Interviewer: The target is bacterial small ribosomal subunit protein bS16: MAVKIRLKRMGSKRNPFYRIVVADSRSPRDGRSIEQIGTYNPVVNPVEVKIDEEKALDWMSKGAKPSDTVRNLFSNEGIMKKFHEQKNSK

The starting nanobody, numbered sequentially like the target, is: DVQLVESGGGLVQPGGSLRLSCAASGRPVSSLVMGWFRQAPGKAREFVVAIDILGVTKDAVSLEGRFTISRDNAKNTVYLQINSLRPEDTAVYYCASMLPRNGVSFDSENDYDYWGQGTLVTVSS

Computed backbone of the complex, before any changes:
């Protein structure tokens, strides 16, 4: 079973916001998720990016793969750097 | 390391339309917030329109929806469609980009990390 970390669109057409979710890769894009680990709200000023870093690192350590968009958000918040440091730590 | 090159500027008549292009290299445009700014002679640079990594757009309210941004990921290019051109639209138009992060504002030029050299649009009076 492959687990992905991806964005799930919420809100209305004119006022979208996004949840960052862990989901089974076989699930439809709008289907049930396993867990929410963050939000991305591009319509507020300033832009809101909130990520539960502990949960993100834990899921990736278990093999969850972030989508390209999620990986970019994680990188911009320093999470991908921490993930690589934890993998290399002894 | 993002490089941006604008093109498509020129002389147009009032009421006309023009499409500007911004070719990006270094990163996919789908991973960037892409924005358009403009600067008229003797004026401060002002925000026109932006598009985020998920296709959510924001435009300057004062421009009355005449400016539309779009994105072509295969060509790594964004476009600015300018309709119902007016003489006050005469300006140098700049493409800019940034990585989305908590606390940035799409309409704040100081949050954009990479800038093109600009392309001049002149609307005859």
């Amino acid at each position: 079973m492959a687990v992905k970390i991806r964005l799930k669109r919420m809100g209305s057409k004119r006022n979208p916001f996004y949840r960052i979710v862990v989901a089974d890769s076989r699930s439809p894009r709008d289907g049930r998720s396993i867990e929410q680990i963050g939000t991305y709200n591009p319509v507020v000023n300033p832009v809101e990016v909130k990520i539960d870093e502990e949960k993100a690192l834990d899921w990736m350590s278990k093999g969850a793969k972030p989508s390209d968009t999620v990986r970019n958000l994680f990188s911009n918040e320093g999470i991908m750097k921490k993930f690589h440091e934890q993998k290399n730590s002894k | 390391d993002v490089q941006l090159v604008e093109s498509g500027g020129g002389l147009v008549q009032p009421g006309g339309s023009l499409r500007l292009s911004c070719a990006a290299s270094g990163r996919p445009v789908s991973s960037l917030v892409m924005g358009w700014f403009r600067q008229a002679p003797g004026k401060a640079r002002e925000f026109v329109v932006a598009i985020d990594i998920l296709g959510v757009t924001k435009d300057a309210v004062s421009l009355e929806g005449r400016f539309t941004i779009s994105r072509d990921n295969a060509k790594n290019t964004v476009y600015l469609q300018i309709n119902s051109l007016r003489p006050e639209d005469t300006a140098v138009y700049y493409c800019a980009s940034m990585l989305p992060r908590n606390g940035v504002s799409f309409d704040s030029e100081n949050d954009y990390d990479y800038w093109g050299q600009g392309t001049l649009v002149t609307v005859s009076s």

Designer: All structures and outcomes here are computed, with each change judged from a predicted interface rather than measured.

Interviewer: Would S31->D, L54->S and F106->Y in the binder likely compromise its hold?

Designer: Yes, the predicted hold weakens, and the model cannot place the variant reliably. In the incumbent, our best design so far, S31 in CDR1 grazes target N72, L54 in CDR2 rests against target L7, Y18, Y40 and T69, and F106 in CDR3 covers target P42 and V47. More polar side chains may suit these largely hydrophobic patches poorly, though no single substitution can be blamed.

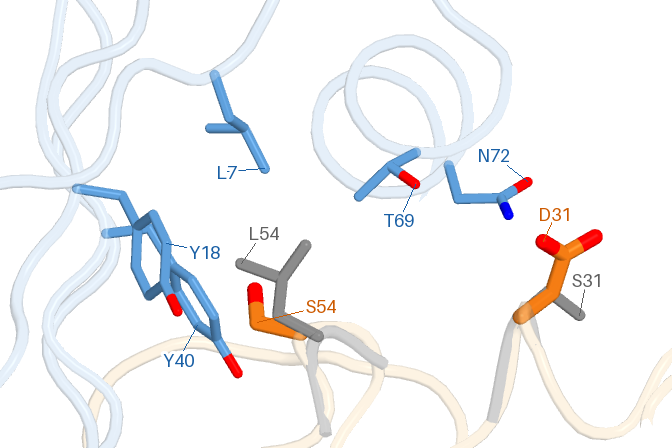
L54->S and S31->D near target L7, Y18, Y40, T69 and N72, with old side chains gray, new ones orange and target residues blue. Dashes in these pictures mark polar contacts in a single prediction; some don't hold up in repeat predictions, and the text doesn't count them.

Interviewer: How should a variant with S31->T, L54->E and K58->R rank against the incumbent?

Designer: Below it, with no dependable predicted pose. Binder S31 and K58 only brush target N72 and N45, respectively, so I suspect the glutamate, which brings a charge to the leucine's hydrophobic site.

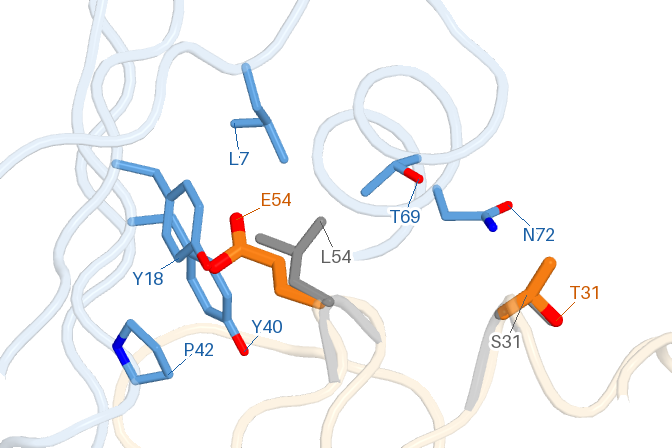
L54->E and S31->T near target L7, Y18, Y40 and T69.

Interviewer: Which binds more tightly, the incumbent or a variant with L32->Y in CDR1?

Designer: Neither; the predictions look equivalent. Leucine and tyrosine both lack steady contact with the target here, which probably explains it. The incumbent stays.

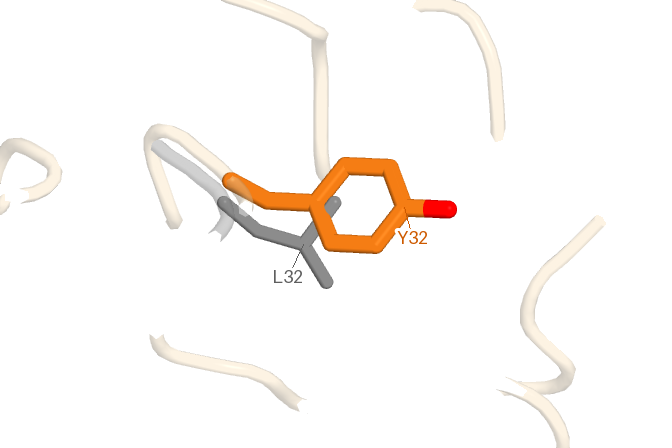
L32->Y, with no target residue close enough to draw.

Interviewer: True or false: V104->W in CDR3 changes binding very little.

Designer: False; predicted binding deteriorates, and the pose becomes uncertain. Binder V104 lies against target V47, and their backbones share a hydrogen bond. Tryptophan may be too bulky for so close an approach.

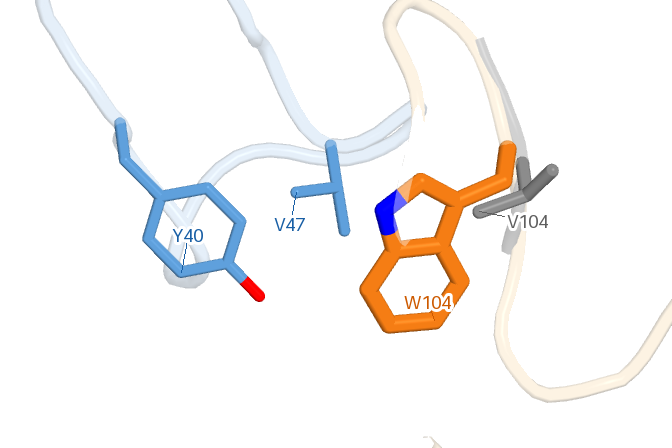
V104->W beside target Y40 and V47.

Interviewer: Would D52->Y in CDR2 loosen the hold?

Designer: Yes, that is the prediction, and no trustworthy pose emerges. Binder D52 hydrogen-bonds to Y40 on a target strand. A long aromatic side chain probably cannot reproduce the short carboxylate's geometry.

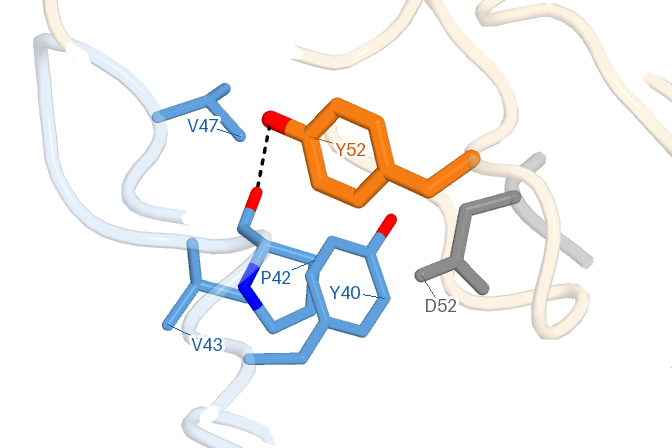
D52->Y near target Y40, P42, V43 and V47.

Interviewer: Where does the combination of L54->Y, P100->W and F106->L rank?

Designer: Below the incumbent in the predictions, without a settled pose. Binder P100, in CDR3, touches L73 on a target helix and hydrogen-bonds to target N76 through its backbone. Larger rings at 54 and 100 could crowd the interface, while leucine at 106 could cover less of target P42 and V47.

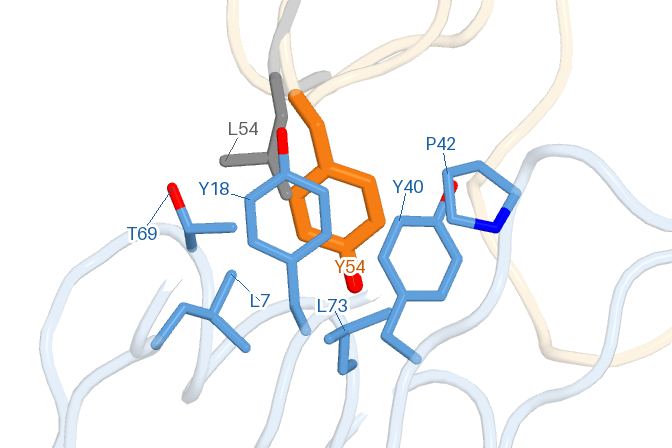
L54->Y among target L7, Y18, Y40 and T69.

Interviewer: Compare P100->D alone with the incumbent. Which binds more tightly?

Designer: The incumbent is expected to, and the variant's placement is unclear. Aspartate replaces a nonpolar ring next to target L73 with a charge, which is probably costly to bury.

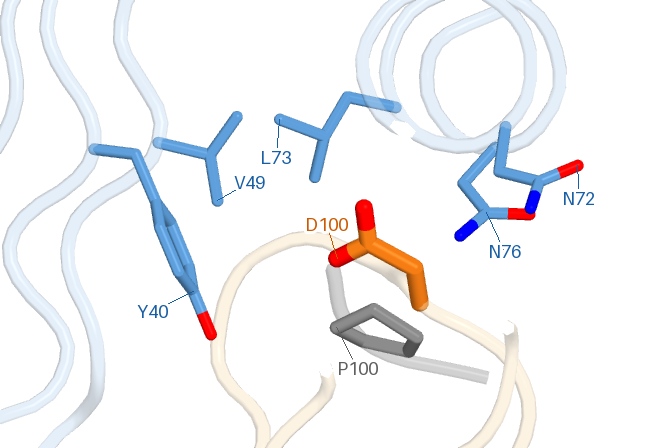
P100->D near target Y40, L73 and N76.

Interviewer: True or false: I53->N, P100->N and V104->W together make little difference.

Designer: False; computed binding worsens, with no reliable pose. Binder I53, in CDR2, leans on the target's helical T69 and L73, so both asparagines put polar groups beside L73. However, V104->W was already unfavorable alone, so their share is unknown.

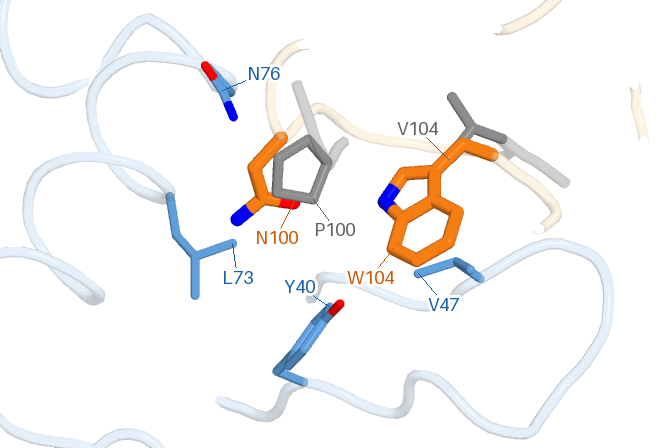
V104->W and P100->N near target V47, L73 and N76.

Interviewer: Would I53->Y, V56->W and P100->K compromise the hold?

Designer: Likely so; the model cannot settle on a pose. Binder V56, in CDR2, meets P42 in a target loop. The aromatics may overfill the spaces at 53 and 56, and lysine brings a charge toward target L73.

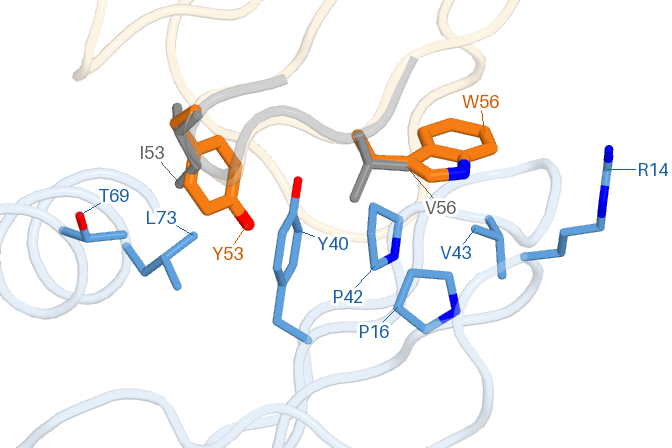
V56->W and I53->Y near target P42, T69 and L73.

Interviewer: How do I53->V, L54->P and S105->R rank together?

Designer: Below the incumbent, with an uncertain predicted pose. Valine shortens the reach toward target T69 and L73, proline constrains CDR2, and arginine replaces a CDR3 hydroxyl that hydrogen-bonds to target N45. Any of these could matter.

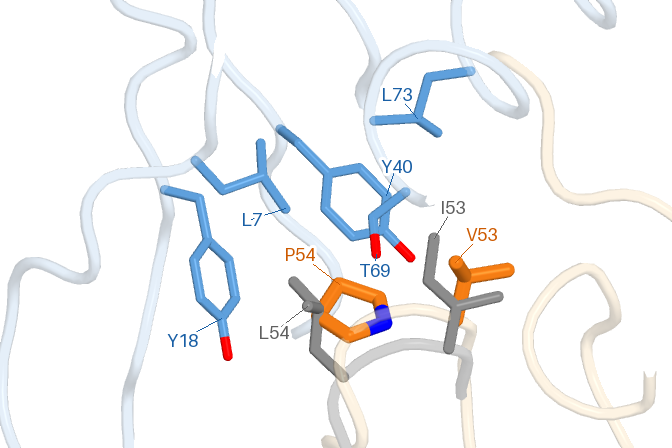
L54->P and I53->V near target Y18, Y40, T69 and L73.

Interviewer: Which binds better, the incumbent or a variant with I53->W, L54->Y and N102->E?

Designer: The incumbent, by prediction; the variant finds no convincing position. Binder N102, in CDR3, touches target V49 and hydrogen-bonds to its backbone, while its own backbone bonds to target E77. Glutamate might repel E77, and two adjacent aromatics might crowd CDR2.

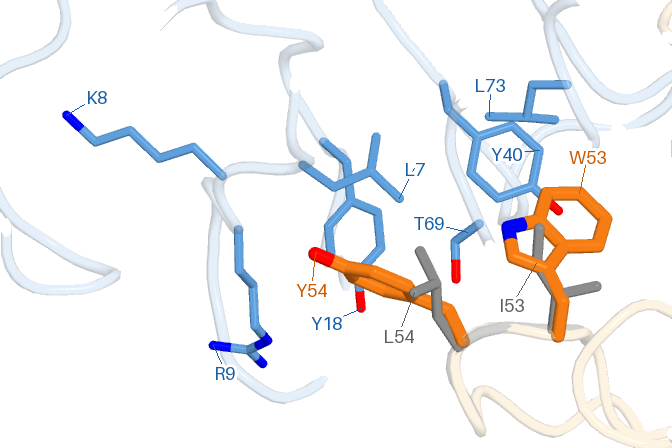
L54->Y and I53->W near target Y18, Y40, T69 and L73.

Interviewer: True or false: L54->V, R101->K and S108->N change binding very little.

Designer: False; predicted binding improves greatly, and this becomes the incumbent. Binder V54 keeps target Y18 and Y40 but gives up L7 and T69. In CDR3, K101 makes only glancing contacts, as arginine did, and position 108 still has no steady partner. Elsewhere, binder R27 and the S31 backbone gain hydrogen bonds to target N72. The smaller valine may let the binder settle differently, but this step does not isolate it.

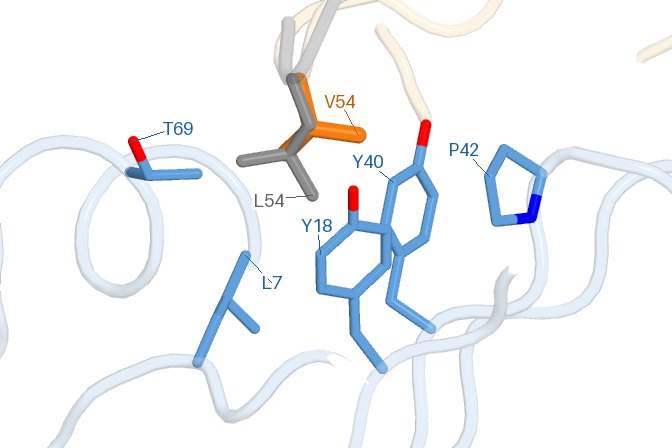
L54->V among target L7, Y18, Y40, P42 and T69.

Interviewer: Would P100->V weaken this new incumbent's hold?

Designer: Unlikely; the predicted hold tightens greatly, and the substitution is carried forward. Proline was touching target L73, whereas valine sits against target Y40 and makes a backbone hydrogen bond to N76. Binder F106 also picks up target P42, although the bond from binder R27 to N72 goes. Valine plausibly frees the backbone from proline's ring while staying compact and nonpolar.

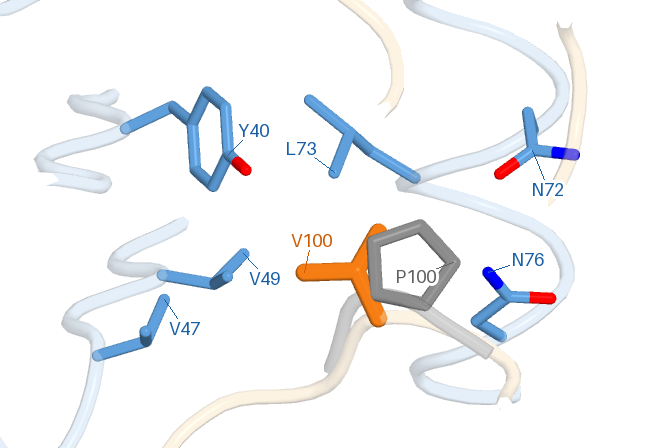
P100->V near target Y40, L73 and N76.

Interviewer: How does G103->I in CDR3 rank?

Designer: Far below the incumbent in predicted binding, with no credible pose. Binder G103 pairs backbone to backbone with target V47. Glycine probably allows a close fit or loop shape that a branched side chain prevents.

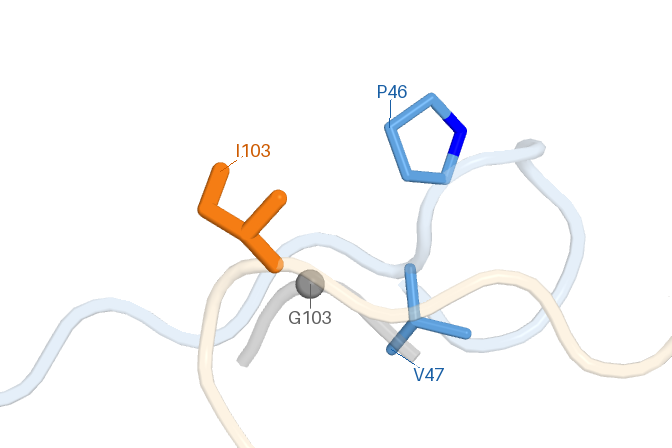
G103->I beside target P46 and V47.

Interviewer: Compare S31->A, G103->P and S105->T with the incumbent. Which holds more tightly?

Designer: The incumbent, by a wide computed margin, and the variant's pose is unresolved. Binder S31 bonds to target N72 through its backbone, and S105 bonds to target N45; alanine and threonine could in principle preserve both. I suspect proline, which has no backbone NH and would stiffen the stretch pairing with target V47.

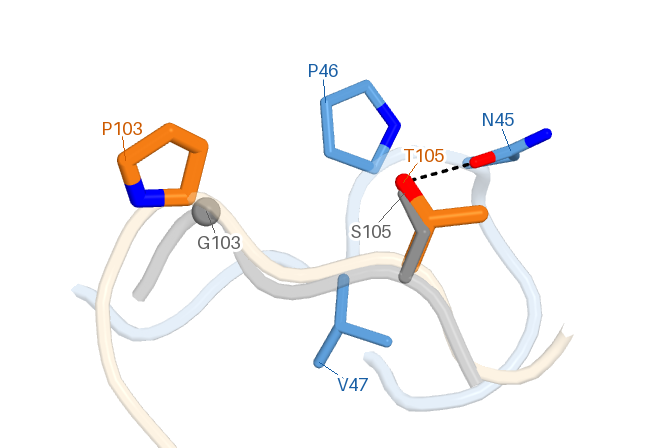
S105->T and G103->P along target N45, P46 and V47.

Interviewer: True or false: V54->A, V100->L and N102->S leave binding much as it is.

Designer: False; modelled binding deteriorates sharply. Binder A54 keeps target Y18 but loses Y40. L100 adds target L73 but loses the bond to N76, and S102 keeps target V49 but loses E77. Binder S31, K101 and V104 shed contacts too, which suggests the loosening spreads beyond the substituted sites.

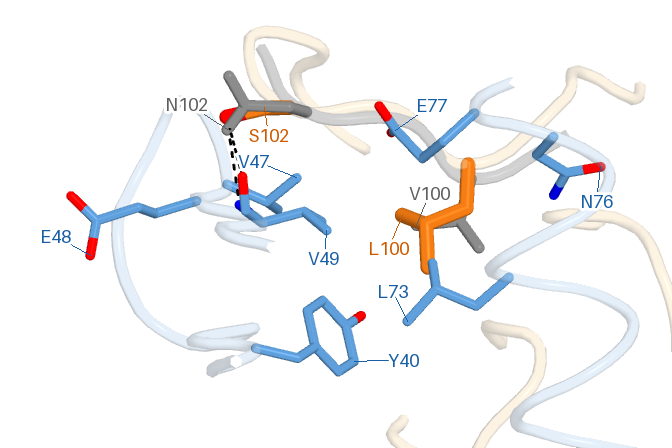
V100->L and N102->S near target Y40, V49, L73, N76 and E77.

Interviewer: Would V100->I, N102->S and F106->L compromise the hold?

Designer: Yes, the predicted hold is weaker. Binder I100 keeps valine's contacts and adds target V47, and S102 retains asparagine's. But L106 loses target P42 and only skims V47, while binder L99 and K101 no longer rest against target N76. The missing phenyl ring is one plausible cause.

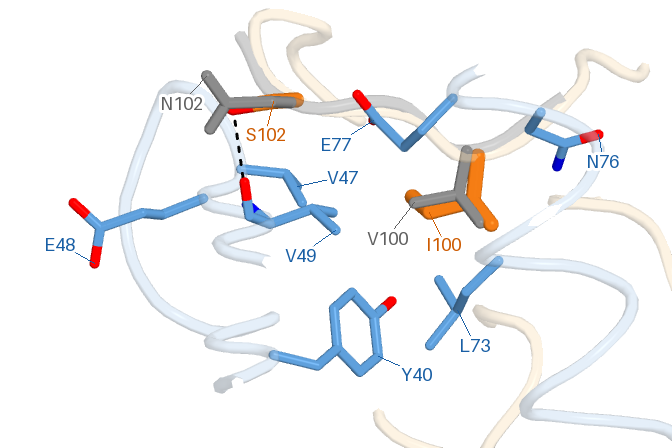
V100->I and N102->S near target Y40, V47, V49, N76 and E77.

Interviewer: Where would you rank S31->A, N102->S and G103->D?

Designer: Far below the incumbent, as modelled. Binder A31 loses the hydrogen bond to target N72, and S102 loses target V49, keeping only its backbone bond to E77. D103 still pairs with target V47, so that bond alone is evidently not enough. A side chain at 103 may distort the neighboring loop.

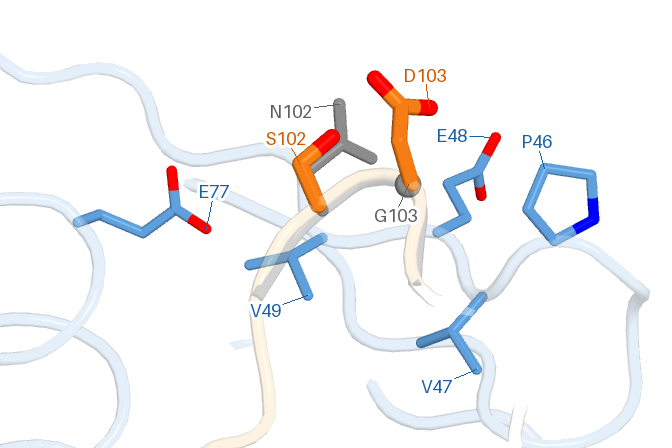
N102->S and G103->D near target V47, V49 and E77.

Interviewer: Which binds more tightly, the incumbent or a variant with S31->Q, V100->L and K101->W?

Designer: The incumbent is predicted to, by far. Binder Q31 touches target N72 without the former hydrogen bond. L100 keeps valine's contacts and adds target L73, but W101 only grazes the surface where lysine lay against target N76. Binder V104 loses its side-chain contact with target V47, and F106 loses P42. The added bulk may displace CDR3.

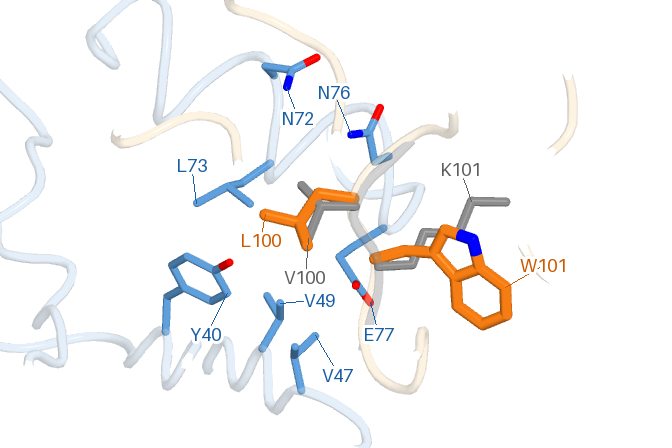
V100->L and K101->W near target Y40, L73, N76 and E77.

Interviewer: Which design is best overall?

Designer: The one carrying L54->V, P100->V, R101->K and S108->N. It has a confidently modelled interface and is predicted to bind far better than the start: DVQLVESGGGLVQPGGSLRLSCAASGRPVSSLVMGWFRQAPGKAREFVVAIDIVGVTKDAVSLEGRFTISRDNAKNTVYLQINSLRPEDTAVYYCASMLVKNGVSFDNENDYDYWGQGTLVTVSS

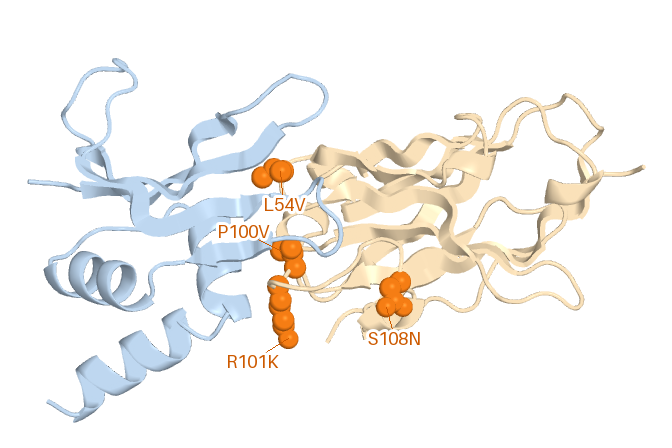
The final complex, with the target pale blue, the binder pale orange and side chains that differ from the start as orange spheres.

Interviewer: What does this target want from a binder?

Designer: The predictions favor compact nonpolar side chains around target Y40, supplied by binder I53, V54 and V100, with D52 adding a hydrogen bond. Along the target loop from P42 to V47, they favor glycine at 103 and valine at 104 for backbone pairing, S105 bonding to N45, and V56 and F106 covering P42. Binder N102 bridges target V49 and E77, L99 and K101 flank target N76, and the S31 backbone reaches target N72.

They disfavor aspartate at 100, tyrosine at 52, tryptophan at 104 and every tested replacement of G103. Polar or aromatic residues at 53 and 54 also fare poorly, though that evidence comes only from combined substitutions.